# Reading a minibinder interface, one variant at a time

Our target is a ROXA-like winged helix domain-containing protein from an unclassified Psychrobacter.

Target sequence: MVSKRQYDALMPEETLGTDELVQALSEGALLQADYSNRLLYNKTGNGIVLYANGQRLDGLDDAAIAVLVRLADGEPLQYSDVKDIDTDDLSEWLENGWIWVNMTE

Starting minibinder: HHNYAKEIAENLILLKAKRAILRNLQRRLRHYRRIAAASPRGSAAYKAAKKMIFKLRKQIQKTEIRIFLIIKEIKKLEALLAAHNQ

Predicted complex (target, then binder):
Amino acid sequence: MVSKRQYDALMPEETLGTDELVQALSEGALLQADYSNRLLYNKTGNGIVLYANGQRLDGLDDAAIAVLVRLADGEPLQYSDVKDIDTDDLSEWLENGWIWVNMTE
Amino acid sequence: HHNYAKEIAENLILLKAKRAILRNLQRRLRHYRRIAAASPRGSAAYKAAKKMIFKLRKQIQKTEIRIFLIIKEIKKLEALLAAHNQ
């Protein structure tokens, strides 16, 4: 027990604030799919169904579906591409490992 | 009066500290990746290593974002210093 906590004591425990995410995007960082967590979608007769790590994503509105489909297709997105998405939702997607912030500069 | 050179120096110290944190996180990530690679899939050791890898990747991303913002601030201050001394 104690030795496991020694390893964890070196890891920062802070959560990234939504304002830091928004500032990074406003400074030119891009959003992309997190390649380690396989964001995918299927087109069905009833619309688009999204998956992350094989788990179906439910409760997404049309704006979120449109953004996640573009990311799943490998398109990097600018902040202007995601302005219709609640920033708390963007932060949640980042914490879930669905998306990644790419600092191209 | 405003001291852009001092602000740049303060941000460079912060940047150095954040880069040290990032190097430590990356070393720990490599450690747990080795454990996962050496462990049978489905074992307790494999599952624990995969959870640590996920957490470390998230902390690395957060640290990288903060470094990016510090670098942007330094560049902004350097431009202000150059304009002030012009």
């Amino acid at each position: 027990m104690v030795s496991k906590r020694q390893y964890d004591a070196l890891m920062p425990e802070e959560t990234l604030g939504t304002d830091e995410l928004v500032q990074a995007l406003s400074e030119g960082a891009l959003l992309q799919a997190d390649y380690s967590n396989r964001l995918l979608y299927n087109k069905t007769g009833n619309g688009i169904v999204l998956y992350a790590n094989g788990q179906r994503l439910d409760g997404l509105d049309d704006a979120a579906i449109a953004v996640l489909v573009r990311l799943a297709d490998g398109e990097p997105l600018q902040y202007s591409d995601v302005k219709d998405i609640d920033t708390d939702d963007l932060s949640e997607w980042l914490e879930n490992g669905w998306i990644w912030v790419n600092m191209t500069e | 009066h405003h001291n852009y050179a001092k602000e740049i120096a303060e941000n460079l110290i912060l940047l150095k500290a954040k880069r040290a944190i990032l190097r430590n996180l990356q070393r720990r990530l490599r450690h747990y990746r080795r454990i996962a690679a050496a462990s049978p899939r489905g074992s307790a050791a494999y599952k624990a290593a995969k959870k640590m890898i996920f957490k470390l990747r998230k902390q690395i991303q957060k640290t990288e974002i903060r470094i990016f913002l510090i670098i942007k601030e330094i560049k902004k201050l350097e431009a202000l210093l150059a304009a002030h001394n012009q």

Every structure and binding outcome here is predicted from a model, not measured.

## 1. K55S + Q61M + R66P

We begin on the binder's second helix. Lys55 rests against target Met11, Gln61 hydrogen-bonds to target Trp100 and the Val101 backbone, and Arg66 forms salt bridges with target Glu14 and Glu20.

The variant ranks far lower than the start. The binder shifts, Ser55 loses contact, and Met61 packs against target Leu94, Trp100 and Val101 without hydrogen bonds. Pro66 only grazes target Glu20 and may distort the helix.

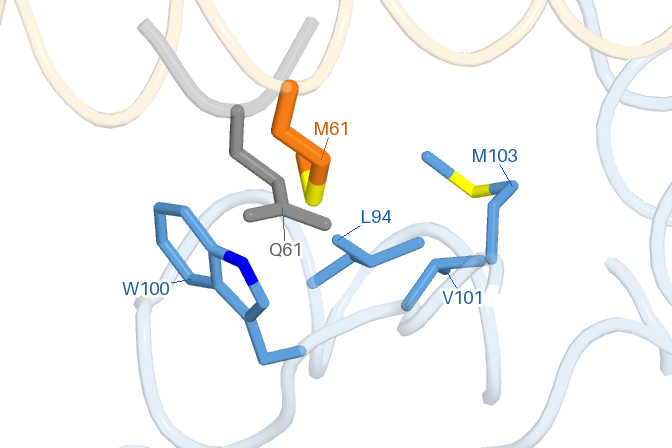
Q61M near target Leu94, Trp100 and Val101, with the old side chain gray, the new one orange and target residues blue. Throughout, dashed lines are the polar contacts of just the one model drawn; the text counts only contacts that most of the models share.

## 2. R28Q + R66I

Arg28, on the first helix, contacts target Tyr7 and pairs with Asp8. Arg66 reaches target Glu14 and Glu20.

This pair badly underperforms in silico, with no reliable docked structure. Losing both sets of salt bridges may be too costly.

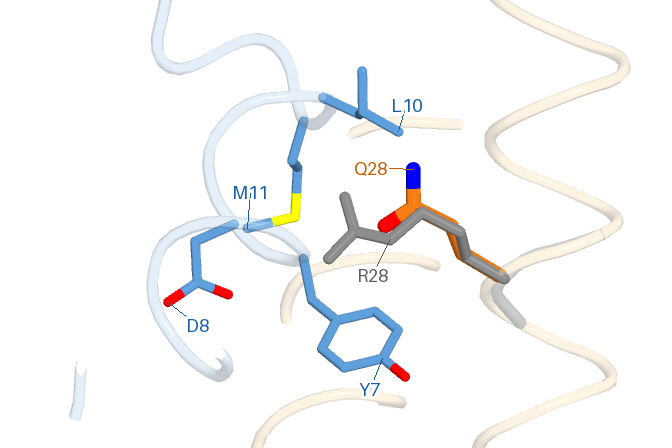
R28Q overlaid on the earlier pose, near target Tyr7 and Asp8.

## 3. L25A + E64T

Leu25 leans on target Met11, while Glu64 brushes target Trp100 and Met103.

The mutations are predicted to impair binding. Thr64 packs against target Met103, and other contacts appear, but Ala25 loses target Met11. The lost hydrophobic contact may outweigh the gains.

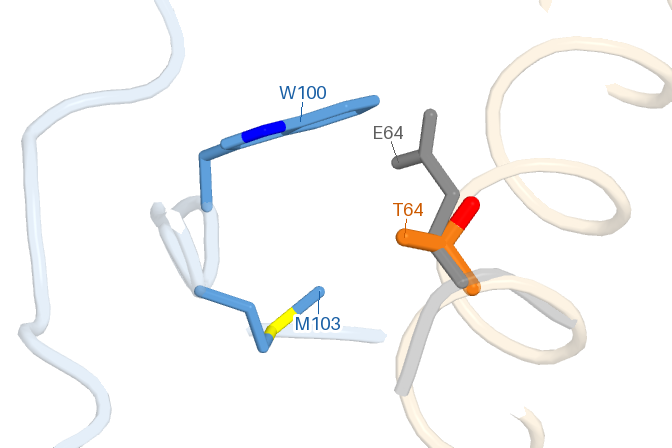
E64T beside target Trp100 and Met103.

## 4. Y32F + F54R + I65V

Tyr32 skims target Tyr7, Phe54 lies against target Asn96, and Ile65 sits among target Leu16, Val101 and Met103.

The ranking drops sharply. Phe32 and Arg54 make no lasting contact, and binder Arg57 stops packing on target Trp100. Val65 keeps the same hydrophobic partners but may fill the space less well.

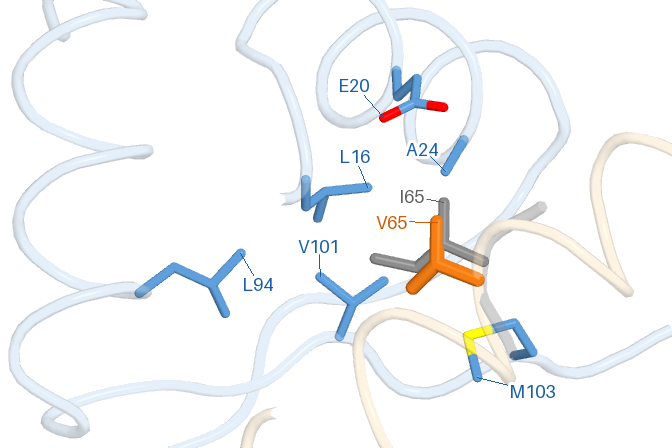
I65V among target Leu16, Val101 and Met103.

## 5. R57D + L69M

Arg57 pairs with target Asp34, hydrogen-bonds to Ser36 and lies on Trp100. Leu69 covers target Glu20, Gln23 and Ala24.

Predicted binding suffers greatly, and the placement becomes uncertain. An aspartate facing target Asp34 plausibly turns attraction into repulsion.

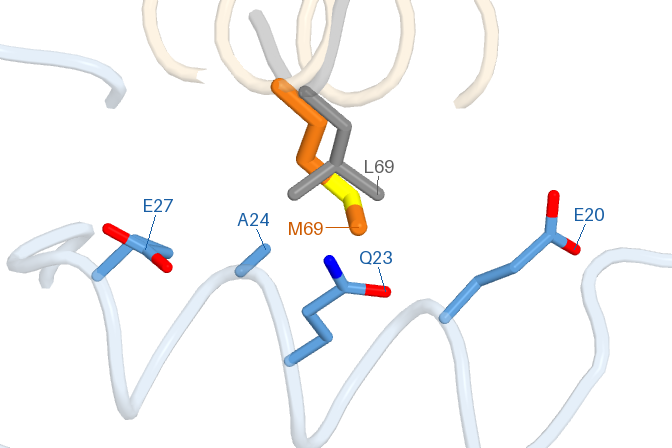
L69M on the earlier pose, near target Glu20, Gln23 and Ala24.

## 6. R66I + K75Q

Both original residues make salt bridges: Arg66 with target Glu14 and Glu20, Lys75 with target Glu105.

The variant falls far behind the current lead, without a dependable pose. Isoleucine at 66 is shared with variant 2, which makes it a suspect, though it never appears alone.

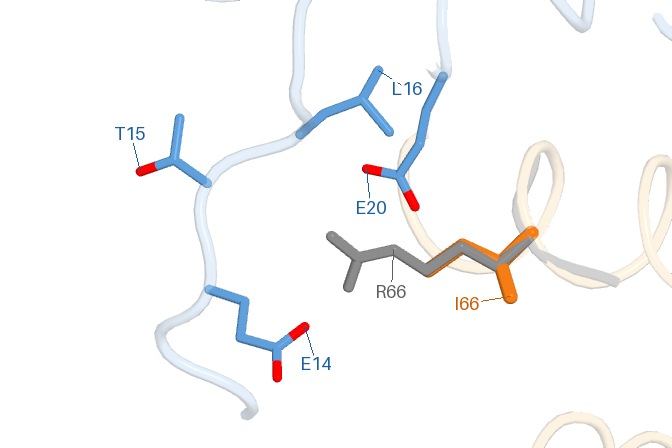
R66I on the earlier pose, near target Glu14, Leu16 and Glu20.

## 7. L25K + R57Y + R66M

Here we change Leu25, which touches target Met11, along with the arginines facing target Asp34, Glu14 and Glu20.

Again the ranking is much lower, and the docking is unresolved. Removing both arginines while putting charge at a hydrophobic contact offers several possible causes.

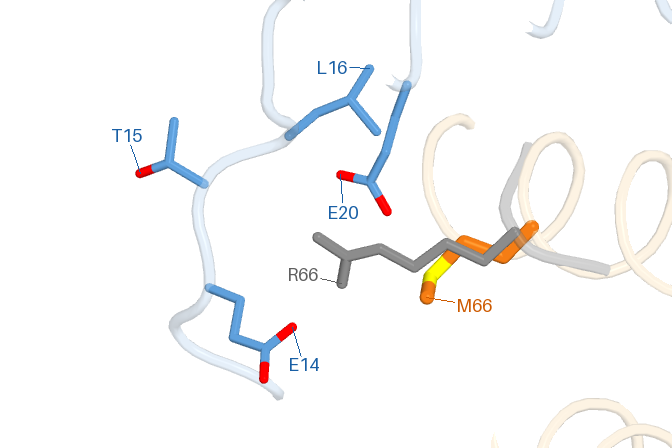
R66M on the earlier pose, near target Glu14, Leu16 and Glu20.

## 8. Q61N + R66L

Gln61 hydrogen-bonds to target Trp100 and the Val101 backbone, and Arg66 still pairs with target Glu14 and Glu20.

This variant outperforms the start in silico and becomes the current lead. The shorter Asn61 keeps the backbone bond and packs against both target residues. Leu66 meets target Leu16, and binder Lys18 now pairs with target Glu14. Binder Arg57 loses its packing on target Trp100, and Lys62 its bond to the target Glu14 backbone.

So Arg66 is replaceable. Leucine may offer a hydrophobic fit and helix preference that earlier replacements did not combine, but we cannot separate its effect from that of Asn61.

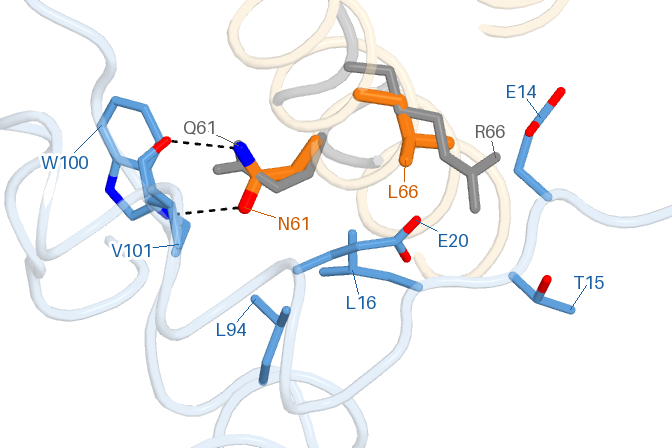
Q61N and R66L near target Leu16, Trp100 and Val101.

## 9. F54W + F68L + L69M

In the new lead, Phe54 touches target Asn96 and Gly97, Phe68 covers target Ala24, Glu27 and Met103, and Leu69 meets target Glu20, Gln23 and Ala24.

The trio is predicted to impair binding severely, and no convincing pose emerges. All three stay hydrophobic, which suggests that shape matters somewhere among them.

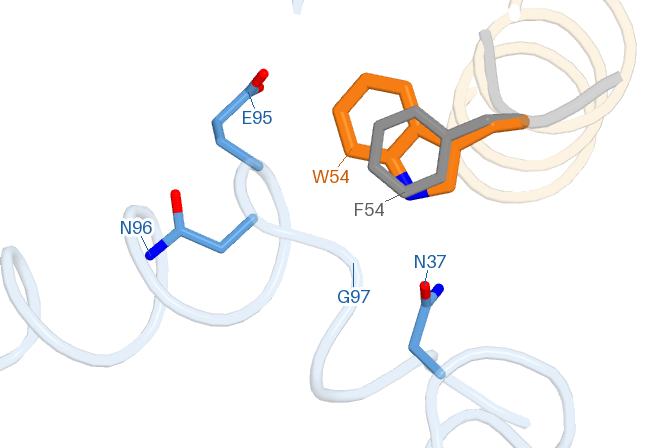
F54W on the earlier pose, beside target Asn96 and Gly97.

## 10. I21V + R57K

Ile21 grazes target Glu14. Arg57 engages target Asp34, Tyr35 and Ser36.

The variant ranks lower. Val21 still grazes its neighbor, while Lys57 keeps only the salt bridge to target Asp34. Arginine's broad, hydrogen-bonding tip probably supplies something that charge alone cannot.

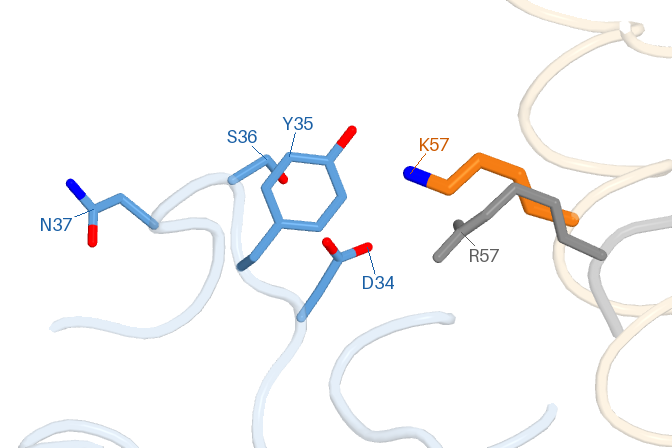
R57K facing target Asp34, Tyr35 and Ser36.

## 11. Q59K + L66N

Gln59 lightly touches target Glu13 and Glu14, and Leu66 rests on target Leu16.

These mutations underperform by a wide margin, leaving the pose in doubt. Small, polar asparagine is probably a poor partner for target Leu16.

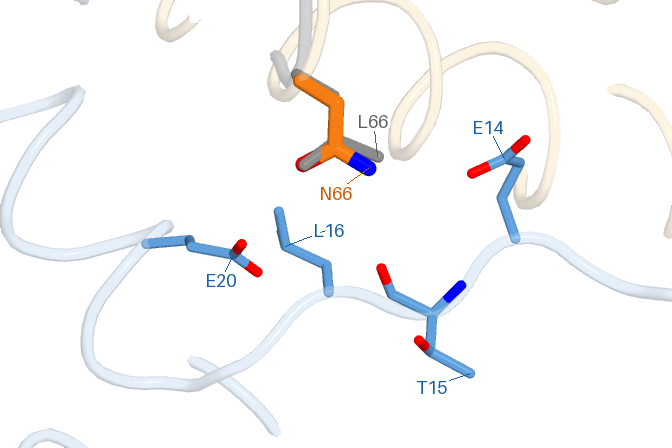
L66N on the earlier pose, near target Leu16 and Glu20.

## 12. R28E + N61S

Arg28 has no stable target contact in the current lead. Asn61 packs against target Trp100 and Val101 and bonds to the latter's backbone.

We get a far lower ranking and no trustworthy pose. Serine may be too short for that bond, and Glu28 may be repelled by the acidic target.

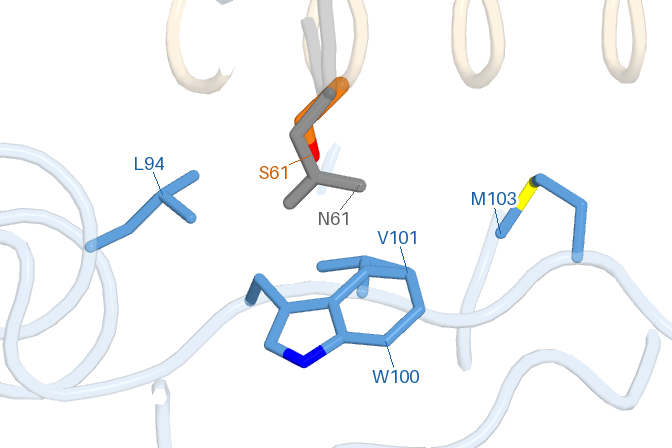
N61S near target Trp100 and Val101.

## 13. K58L + K62R + F68L

Lys58 bonds to the backbone of target Glu95. Lys62 pairs with that glutamate and lies on target Leu16, while Phe68 covers target Ala24, Glu27 and Met103.

Predicted binding is heavily impaired, with no secure placement. Leucine cannot make the lysine's side-chain hydrogen bond or cover as much surface as phenylalanine, and either loss could contribute.

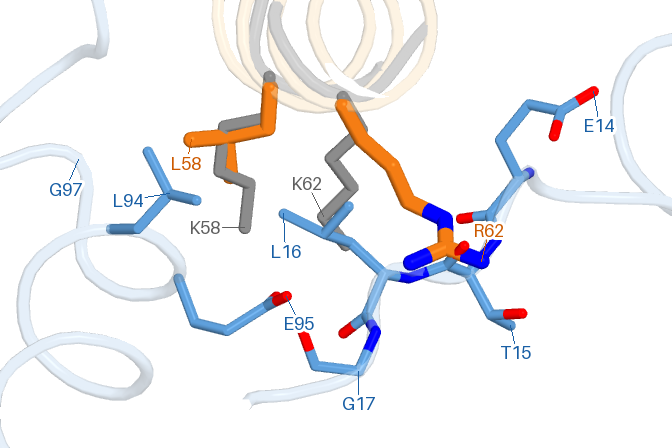
K62R and K58L on the earlier pose, near target Leu16 and Glu95.

## 14. Y32F + Y46D + K55R

Neither tyrosine holds a target contact, and Lys55 now pairs with target Glu13.

The ranking is essentially unchanged, so we keep the current lead. Arg55 preserves the salt bridge, Phe32 and Asp46 stay uninvolved, and binder Ile21 settles against target Glu14. Either positive side chain seems to serve at 55.

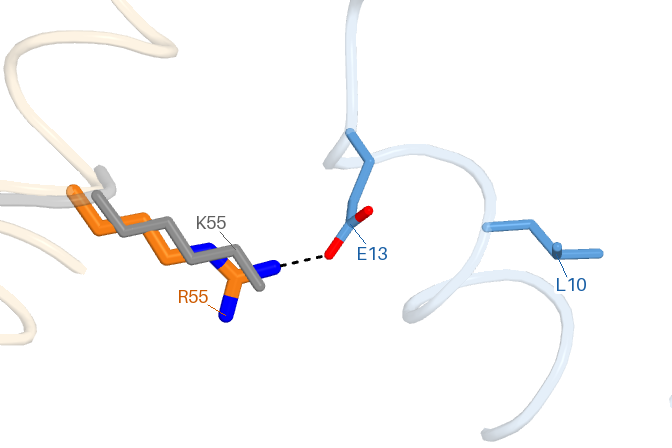
K55R near target Leu10 and Glu13.

## 15. A17K + A44S + N85G

None of these binder residues has a persistent target contact.

The variant ties with the current lead in silico and is not carried forward. The replacements also stay off the interface, which likely explains the tolerance.

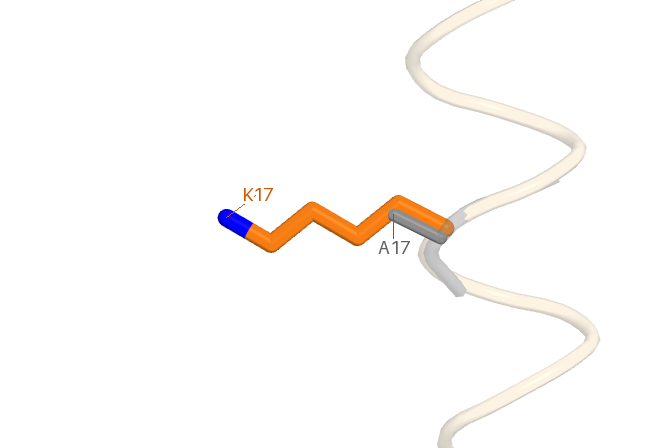
A17K, with no target residue close enough to draw.

## 16. L14K + K16A + E73K

Binder Leu14 and Lys16 lie on the first helix and Glu73 on the second, all without steady target contacts.

The mutations are predicted to improve binding, and this becomes the current lead. The new residues make no steady contacts either. Binder Ile21 packs against target Glu14, but it also does so in variant 14 without benefit, so contacts do not explain the gain. Extra positive charge might suit the acidic target, although variant 15 adds some to no effect.

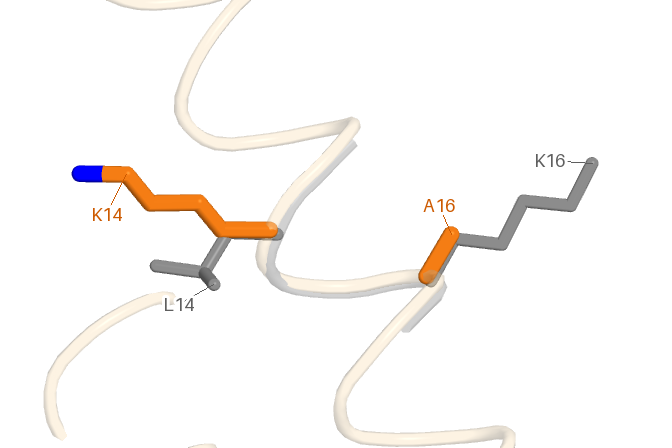
L14K and K16A, with no target residue close enough to draw.

## 17. F54Y + K62R + E64S

Phe54 rests on target Gly97, Lys62 engages target Leu16 and Glu95, and Glu64 packs against target Met103.

This set ranks well below the current lead. Tyr54 bonds to the target Asn96 backbone, and Ser64 scarcely reaches target Met103. Arg62 turns toward target Glu13 and Glu14, leaving both former partners. Lysine may fit better between Leu16 and Glu95, consistent with variant 13.

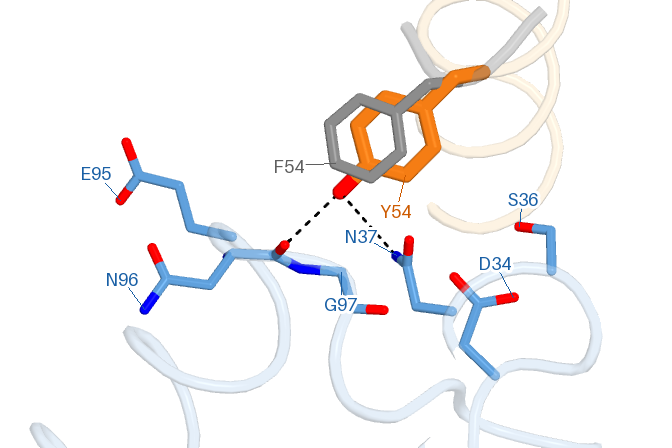
F54Y near target Asn96 and Gly97.

## 18. R57Y + I65M + L69H

Arg57 holds target Asp34 and Ser36. Ile65 contacts target Leu16, Val101 and Met103, and Leu69 meets target Glu20, Gln23 and Ala24.

The variant underperforms heavily, and its position is uncertain. Tyrosine cannot keep the salt bridge, and the other replacements may disturb hydrophobic packing.

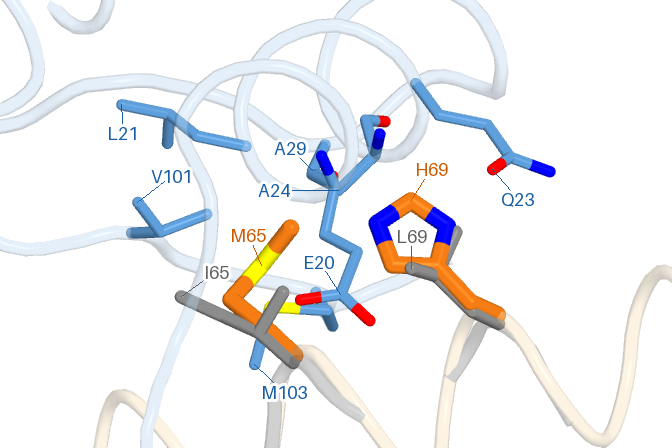
I65M and L69H on the earlier pose, near target Ala24, Val101 and Met103.

## 19. R28Q + F68D + L69R

Arg28 just reaches target Asp8. Phe68 covers target Ala24, Glu27, Ala29 and Met103, beside Leu69 on target Glu20, Gln23 and Ala24.

The ranking plunges, with no credible pose. Charged groups probably suit this packing surface poorly, especially aspartate near target Glu27.

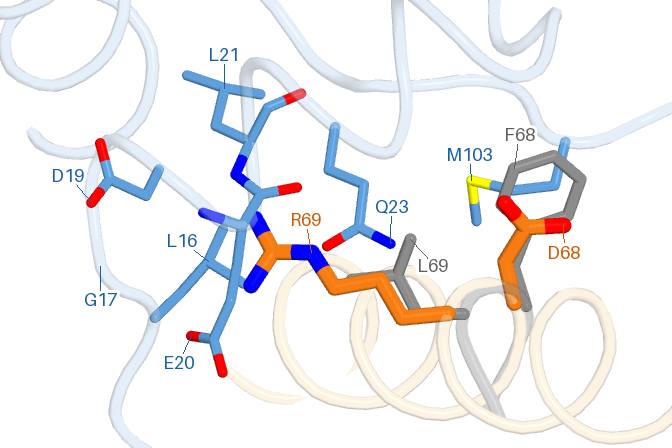
F68D and L69R on the earlier pose, near target Glu20, Gln23 and Met103.

## What the target asks of a binder

The best design is variant 16, carrying L14K + K16A + Q61N + R66L + E73K. It ranks far higher than the start, with a confidently predicted interface.

Final sequence: HHNYAKEIAENLIKLAAKRAILRNLQRRLRHYRRIAAASPRGSAAYKAAKKMIFKLRKQINKTEILIFLIIKKIKKLEALLAAHNQ

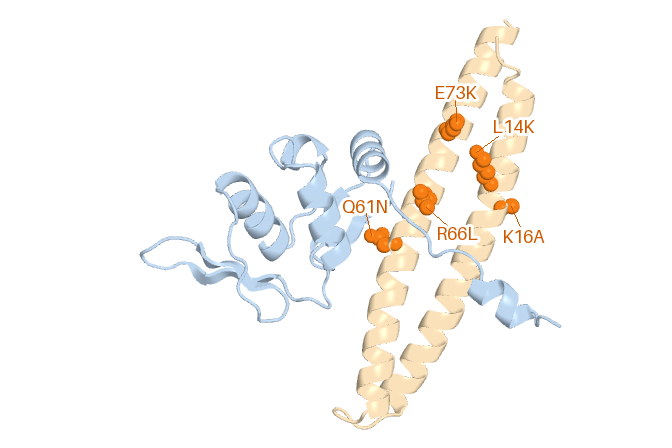
The final complex, with the target pale blue, the binder pale orange and side chains that differ from the start as orange spheres.

The predictions favor an interface carried mainly by the binder's second helix. Its hydrophobic center uses Ile65 and Leu66 against target Leu16, with Ile65 also reaching target Val101 and Met103. Phe68 and Leu69 cover the surface around target Ala24, and Phe54 rests on target Gly97.

Around that center, the models favor specific polar partners: Arg57 for target Asp34 and Ser36, Asn61 for the target Val101 backbone, and Lys58 and Lys62 for target Glu95. Position 55 accepts lysine or arginine opposite target Glu13, while binder Lys18 and Lys76 pair with target Glu14 and Glu27.

Because mutations always come in groups here, single-position lessons remain inferences. Still, the predictions argue against proline in the binding helix, charge at 68 and 69, and replacing Arg57. They also discourage assuming that a similar side chain will do, since variants with Arg62, Val65, Leu68 or Met69 all rank far lower.